Mutating a nanobody against a Cellulophaga PH domain-containing protein

The starting design was a 122-residue nanobody that sat against the helices and C-terminal tail of its target, a PH domain-containing protein from Cellulophaga.

Target sequence: MRTFNLTESDTTILLKKDKAEIENWIENLEFINTELEYFTEIETKILKDNSINQLIQTLKRGNTLKLGILYRCESNMSKIRECDSMQCDTYYLNNHEKNRTSYLEHMKLCYQLKTKIYDNLLKFKVT

Starting nanobody: QVQLQESGGGLVQAGGSLRLSCAASGSTLSIFLAGWYRQAPGKEREFVATIVLAHPTGYADSVKGRFTISRDNAKNTVYLQMNSLKPEDTAVYYCAVILRDPRSPKLTDVYWGQGTQVTVSS

Every structure and outcome here came from computational prediction, not from an experiment. Residues are numbered sequentially along each chain, not by an antibody scheme.

In the binder's CDR3 loop, Pro105 rested on target Glu37 and Tyr38, while Leu107 made a backbone hydrogen bond to target Glu41 and lay against Ile42, Lys45 and Ile46. Binder Phe32 in CDR1 met the same isoleucines, and Thr57 in CDR2 touched target Leu122. Binder Tyr37, Ala96, Val110 and Trp112 gathered around Val126 in the target's tail. This design was the first template, the running best on which mutations were made.

Round 1 changed proline 105 to arginine and leucine 107 to histidine, both lying along the target helix that carries Tyr38 and Glu41. Relative to the template, the pair was predicted to bind far worse. No reliable pose emerged, perhaps because the loop had lost proline's rigidity, leucine's nonpolar packing, or both.

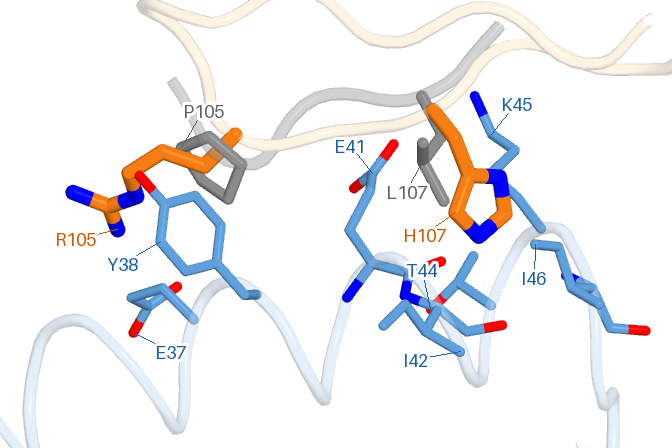
Leucine 107 to histidine and proline 105 to arginine are overlaid on the template's pose, old side chains gray and new ones orange, with target residues including Tyr38, Glu41 and Ile42 in blue. Dashes in these pictures mark polar contacts in a single prediction; some don't hold up in repeat predictions, and the text doesn't count them.

Round 2 changed valine 52 to isoleucine and proline 56 to arginine in CDR2. The valine had grazed target Leu121, and the proline had no stable contact. The predicted effect was to strengthen binding, and this became the template. Ile52 packed against target Leu121 and Leu122, and Arg56 against target Tyr118 and Leu122. Binder Phe32 and Leu53 gained target Leu121 and Tyr118 respectively, while binder Thr57 lost its contact. The longer side chains probably covered this hydrophobic helix face more fully.

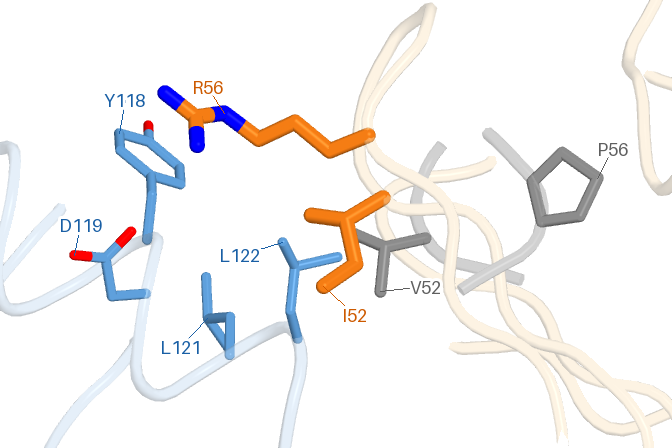
Valine 52 to isoleucine and proline 56 to arginine appear beside target Tyr118, Asp119, Leu121 and Leu122.

Round 3 changed alanine 54 to aspartate and arginine 100 to lysine. The alanine had no lasting contact, and the arginine brushed target Tyr38. These mutations sharply lowered predicted affinity. Lys100 settled on that tyrosine and Asp54 found no partner, while binder Phe47 left target Lys125 and binder Leu107 left target Lys45 and Ile46. Those distant losses suggested a shifted fit.

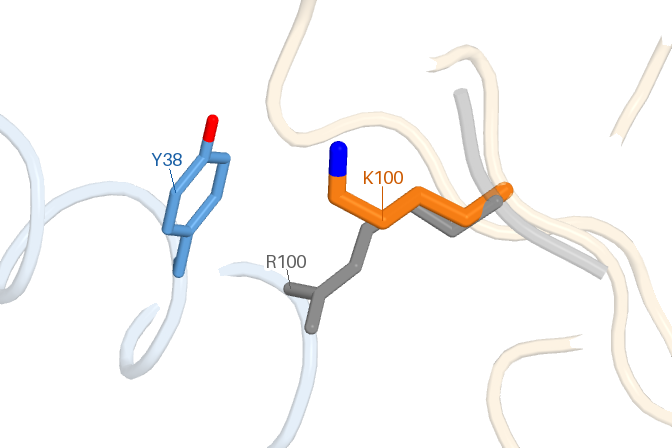
Arginine 100 to lysine appears beside target Tyr38.

Round 4 changed phenylalanine 32 to leucine and glycine 58 to arginine. The ring had spanned target Ile42, Ile46 and Leu121, and the glycine just reached target Leu122. Against the template, the variant was expected to bind far worse. It could not be placed with confidence. Arginine may have crowded a space suited to glycine, but the two effects were not separated.

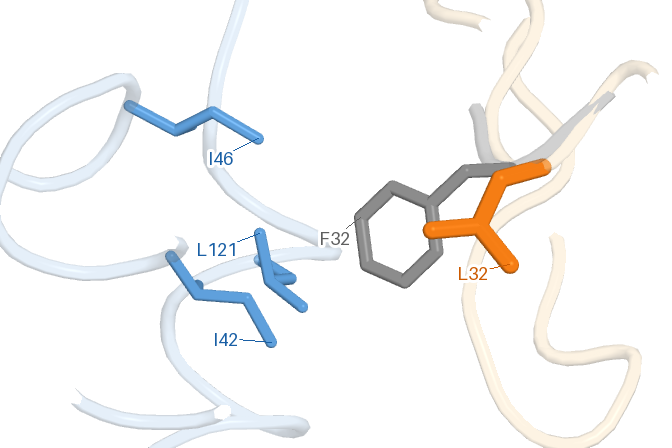
Phenylalanine 32 to leucine is overlaid on the template's pose near target Ile42, Ile46 and Leu121.

Round 5 changed arginine 56 to phenylalanine, proline 102 to arginine, proline 105 to phenylalanine and lysine 106 to threonine. Arg56 had covered target Tyr118 and Leu122, and Pro105 target Glu37 and Tyr38; Pro102 and Lys106 skimmed target Tyr38 and Glu41 respectively. The computed effect was to weaken binding greatly. The pose became uncertain, possibly because removing two prolines loosened CDR3.

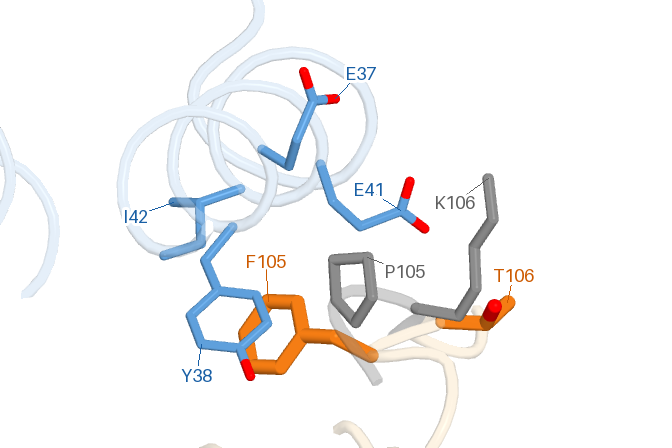
Proline 105 to phenylalanine and lysine 106 to threonine appear with target Glu37, Tyr38, Glu41 and Ile42.

Round 6 changed isoleucine 98 to methionine and lysine 106 to histidine. The isoleucine had leaned on target Ile46, and the lysine lightly touched target Glu41. The pair lowered modelled affinity. Both contacts survived, and binder Leu107 gained a backbone hydrogen bond to target Lys45, but binder Phe32 lost target Leu121. Flexible methionine may have supported the hydrophobic cluster less well than branched isoleucine.

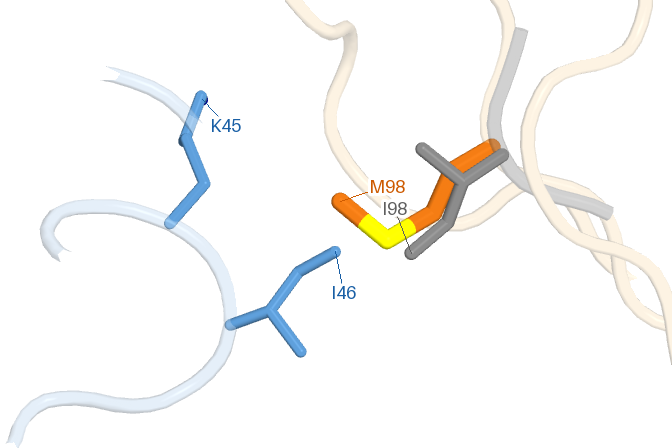
Isoleucine 98 to methionine appears beside target Lys45 and Ile46.

Round 7 changed phenylalanine 32 to leucine and leucine 107 to lysine, both of which had contacted target Ile42 and Ile46. Compared with the template, predicted binding was far worse. No dependable pose was found. A charge beside those isoleucines was a plausible cause, since burying it would cost its interactions with water.

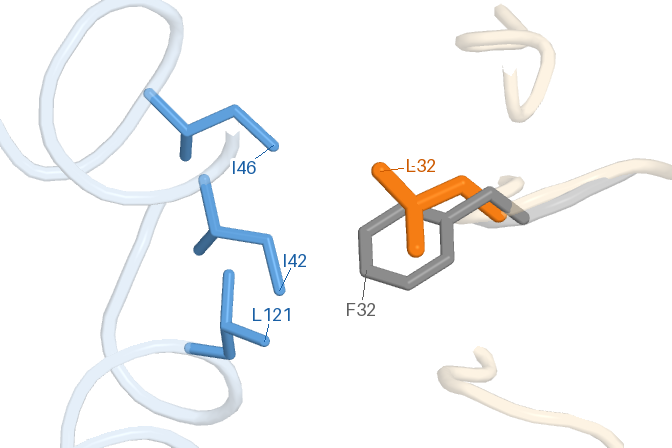
Phenylalanine 32 to leucine is laid onto the template's pose beside target Ile42, Ile46 and Leu121.

Round 8 changed phenylalanine 32 to methionine, leucine 33 to phenylalanine, leucine 53 to tyrosine and serine 104 to proline. Phe32 had bridged the target helices, and Leu53 lay on target Tyr118. Leu33 grazed target Leu121, Phe124 and Val126, and Ser104 grazed target Tyr38. Together the mutations were predicted to weaken binding severely. Without a trustworthy pose, contacts could not explain why.

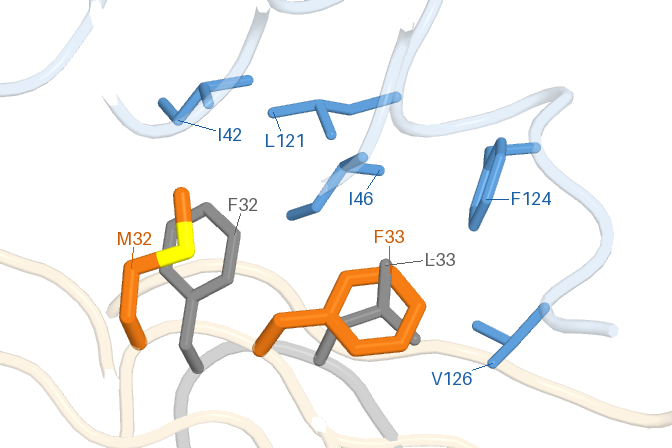
Phenylalanine 32 to methionine and leucine 33 to phenylalanine appear with target Ile42, Ile46, Leu121, Phe124 and Val126.

Round 9 changed arginine 56 to serine, proline 105 to leucine, lysine 106 to valine and leucine 107 to isoleucine. The arginine had rested on target Tyr118 and Leu122, and the others followed the helix around target Glu41. The set cut computed affinity steeply. It yielded no settled pose; adjacent beta-branched residues may have distorted CDR3, and serine lacked arginine's reach.

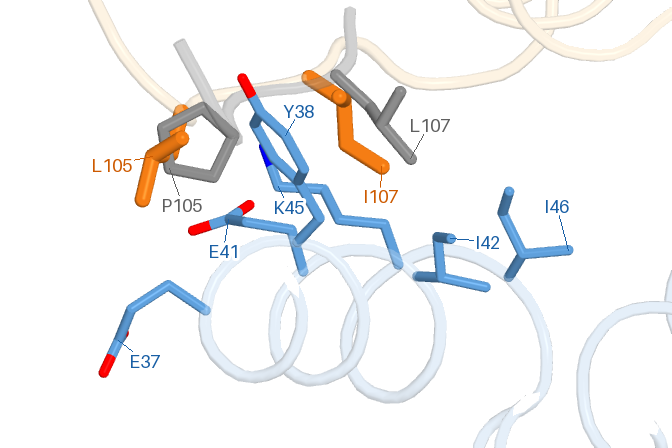
Leucine 107 to isoleucine and proline 105 to leucine appear with target Tyr38, Glu41, Ile42 and Ile46.

Round 10, still on the round 2 template, changed leucine 53 to glutamate and alanine 54 to aspartate. Only the leucine had a steady contact, with target Tyr118. Relative to the template, the pair was predicted to bind better, and it was carried forward. Asp54 now lay against that tyrosine, while Glu53 merely brushed it. Asp54 had found no partner in round 3, so its value probably depended on its neighbours.

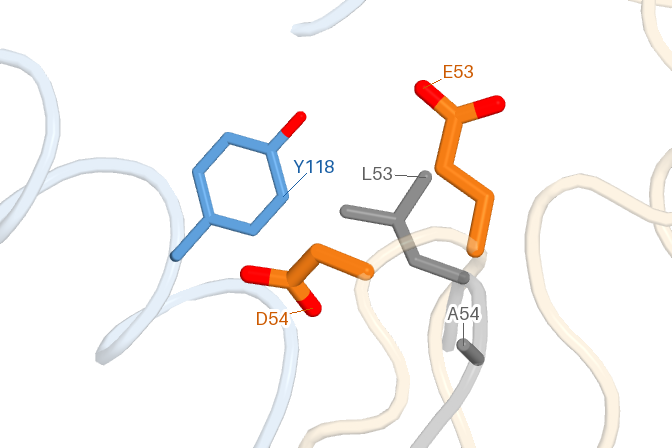
Leucine 53 to glutamate and alanine 54 to aspartate appear beside target Tyr118.

Round 11 changed aspartate 54 to glutamate, proline 105 to lysine, lysine 106 to glutamine and aspartate 109 to proline. In order, these had contacted target Tyr118, Tyr38, Glu41 (faintly) and Lys45 (through a salt bridge). The expected effect was much weaker binding. The variant had no convincing placement, perhaps because relocating a proline reshaped CDR3 and removed the salt bridge.

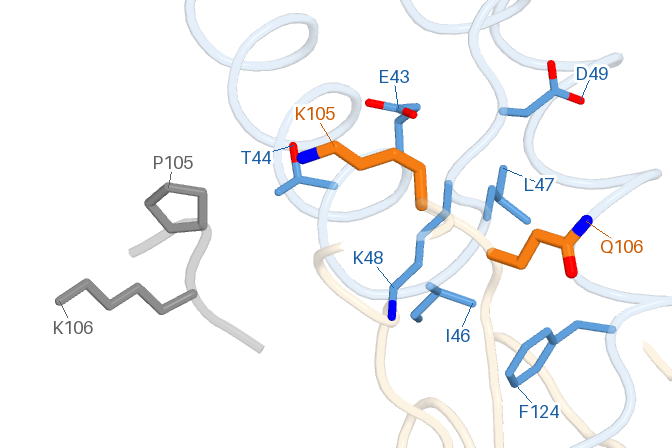
Proline 105 to lysine and lysine 106 to glutamine are overlaid on the template's pose, with target residues including Glu43, Ile46 and Lys48.

Round 12 changed aspartate 54 to serine, arginine 56 to proline, proline 105 to threonine and threonine 108 to phenylalanine. The first two had shared target Tyr118, Pro105 sat on target Tyr38, and Thr108 skimmed target Lys45. The mutations lowered predicted affinity greatly. Ser54 hydrogen-bonded to target Tyr118, and binder Thr105 and Phe32 met target Tyr38, but Pro56 only grazed target Leu122 and Phe108 held nothing. Losing arginine's packing or the CDR3 proline may have outweighed the gains.

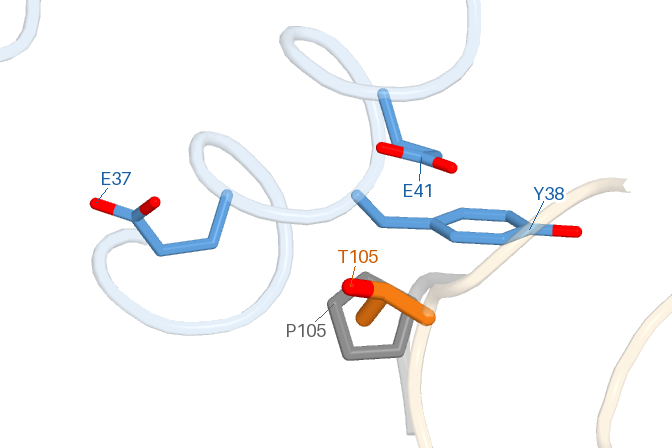
Proline 105 to threonine appears beside target Glu37, Tyr38 and Glu41.

Round 13 changed phenylalanine 32 to leucine and aspartate 101 to serine. The ring still touched target Ile42, Ile46 and Leu121, while the aspartate had no regular partner. The variant was modelled to bind better than the template and replaced it. Leu32 kept target Ile42 and Leu121, binder Leu33 gained target Phe124, and binder Glu53 hydrogen-bonded to target Tyr38. The smaller side chain may have let its neighbours settle, suggesting that rounds 4 and 7 suffered from their other mutations or their earlier template.

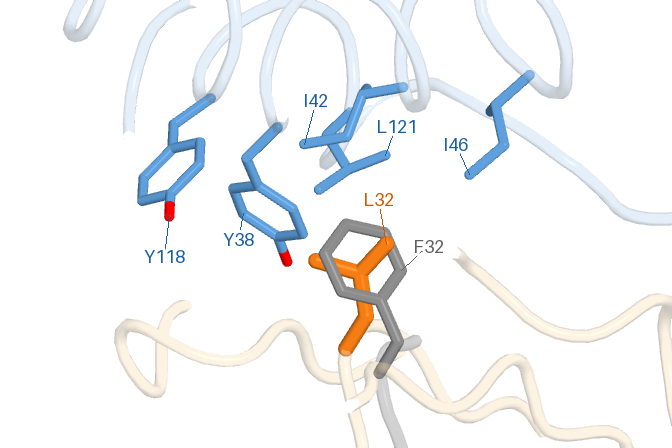
Phenylalanine 32 to leucine appears with target Tyr38, Ile42, Ile46, Tyr118 and Leu121.

Round 14 changed histidine 55 to aspartate, arginine 100 to lysine, proline 102 to arginine and serine 104 to isoleucine. Only the arginine had a stable contact, with target Tyr38. The computed effect was stronger binding, making this the template. Lys100 packed against that tyrosine, Arg102 brushed it, and binder Ser101 and Ile104 made backbone hydrogen bonds to it, replacing the bond from Glu53. Asp55 had no steady partner. CDR3 probably wrapped the tyrosine better, although no single mutation could be credited.

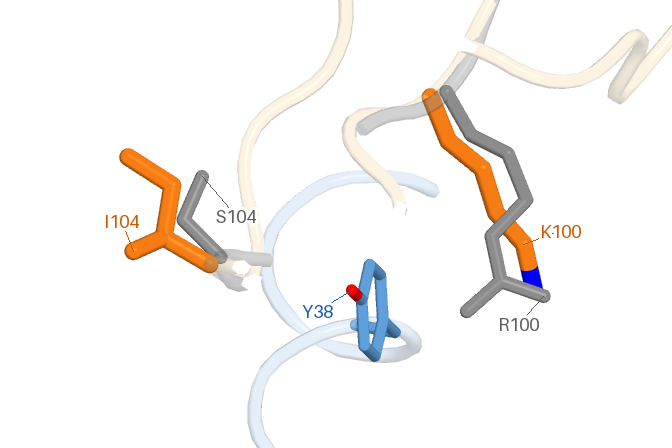
Arginine 100 to lysine and serine 104 to isoleucine appear beside target Tyr38.

Round 15 changed leucine 33 to phenylalanine and proline 105 to lysine. The leucine had touched target Leu121 and Phe124, and the proline target Glu37 and Tyr38. The pair reduced predicted affinity. Phe33 added target Val126 as binder Ala96 lost it, and binder Lys106 packed against target Glu41. Lys105 only skimmed target Thr34 and Tyr38, and binder Ile104 lost its hydrogen bond, again suggesting that proline held the loop in shape.

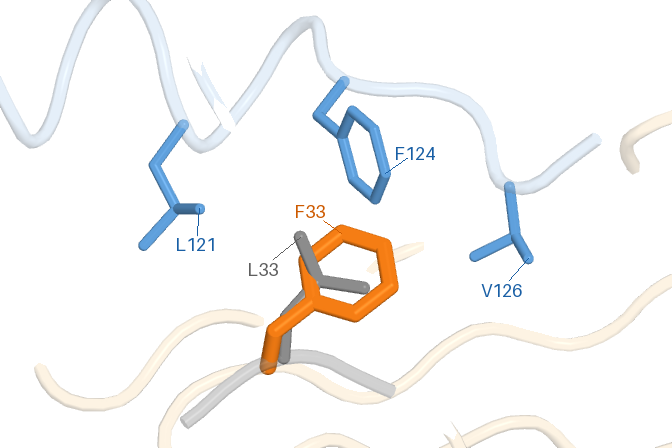
Leucine 33 to phenylalanine appears beside target Leu121, Phe124 and Val126.

The round 14 design was the best overall, combining the mutations of rounds 2, 10, 13 and 14. It had a confidently modelled interface and was predicted to bind far better than the start.

Final nanobody: QVQLQESGGGLVQAGGSLRLSCAASGSTLSILLAGWYRQAPGKEREFVATIIEDDRTGYADSVKGRFTISRDNAKNTVYLQMNSLKPEDTAVYYCAVILKSRRIPKLTDVYWGQGTQVTVSS

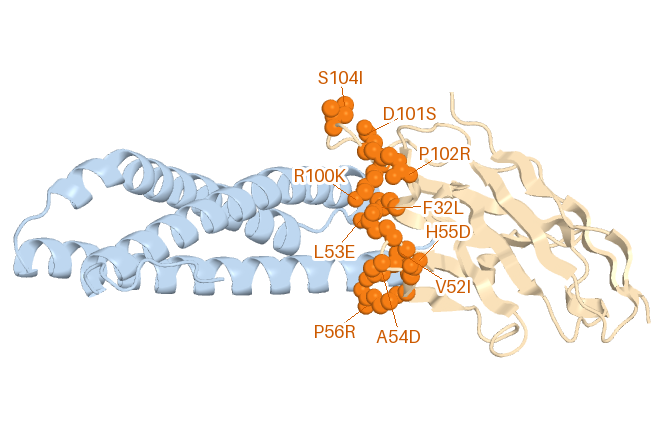
The final complex shows the target in pale blue and the binder in pale orange, with side chains that differ from the start as orange spheres.

The predictions favored aliphatic side chains at binder positions 32, 33, 52, 98 and 107, covering target Ile42, Ile46, Leu121, Leu122 and Phe124. Binder Tyr37 and Trp112 supplied aromatic packing for target Val126, and Tyr37 also bonded to its backbone. Around this core, binder Glu53, Asp54 and Arg56 engaged target Tyr118, and salt bridges joined binder Arg56 to target Asp119 and binder Lys106 to target Glu41. Target Tyr38 was best served by CDR3 backbone hydrogen bonds, with binder Pro105 alongside.

The predictions disfavored every variant that replaced binder Pro105, Lys106, Leu107 or the acquired Arg56, or that put phenylalanine at 33, although none of those mutations was tried alone. They favored preserving that CDR3 stretch, keeping charge out of the hydrophobic core and adding contacts around its edges.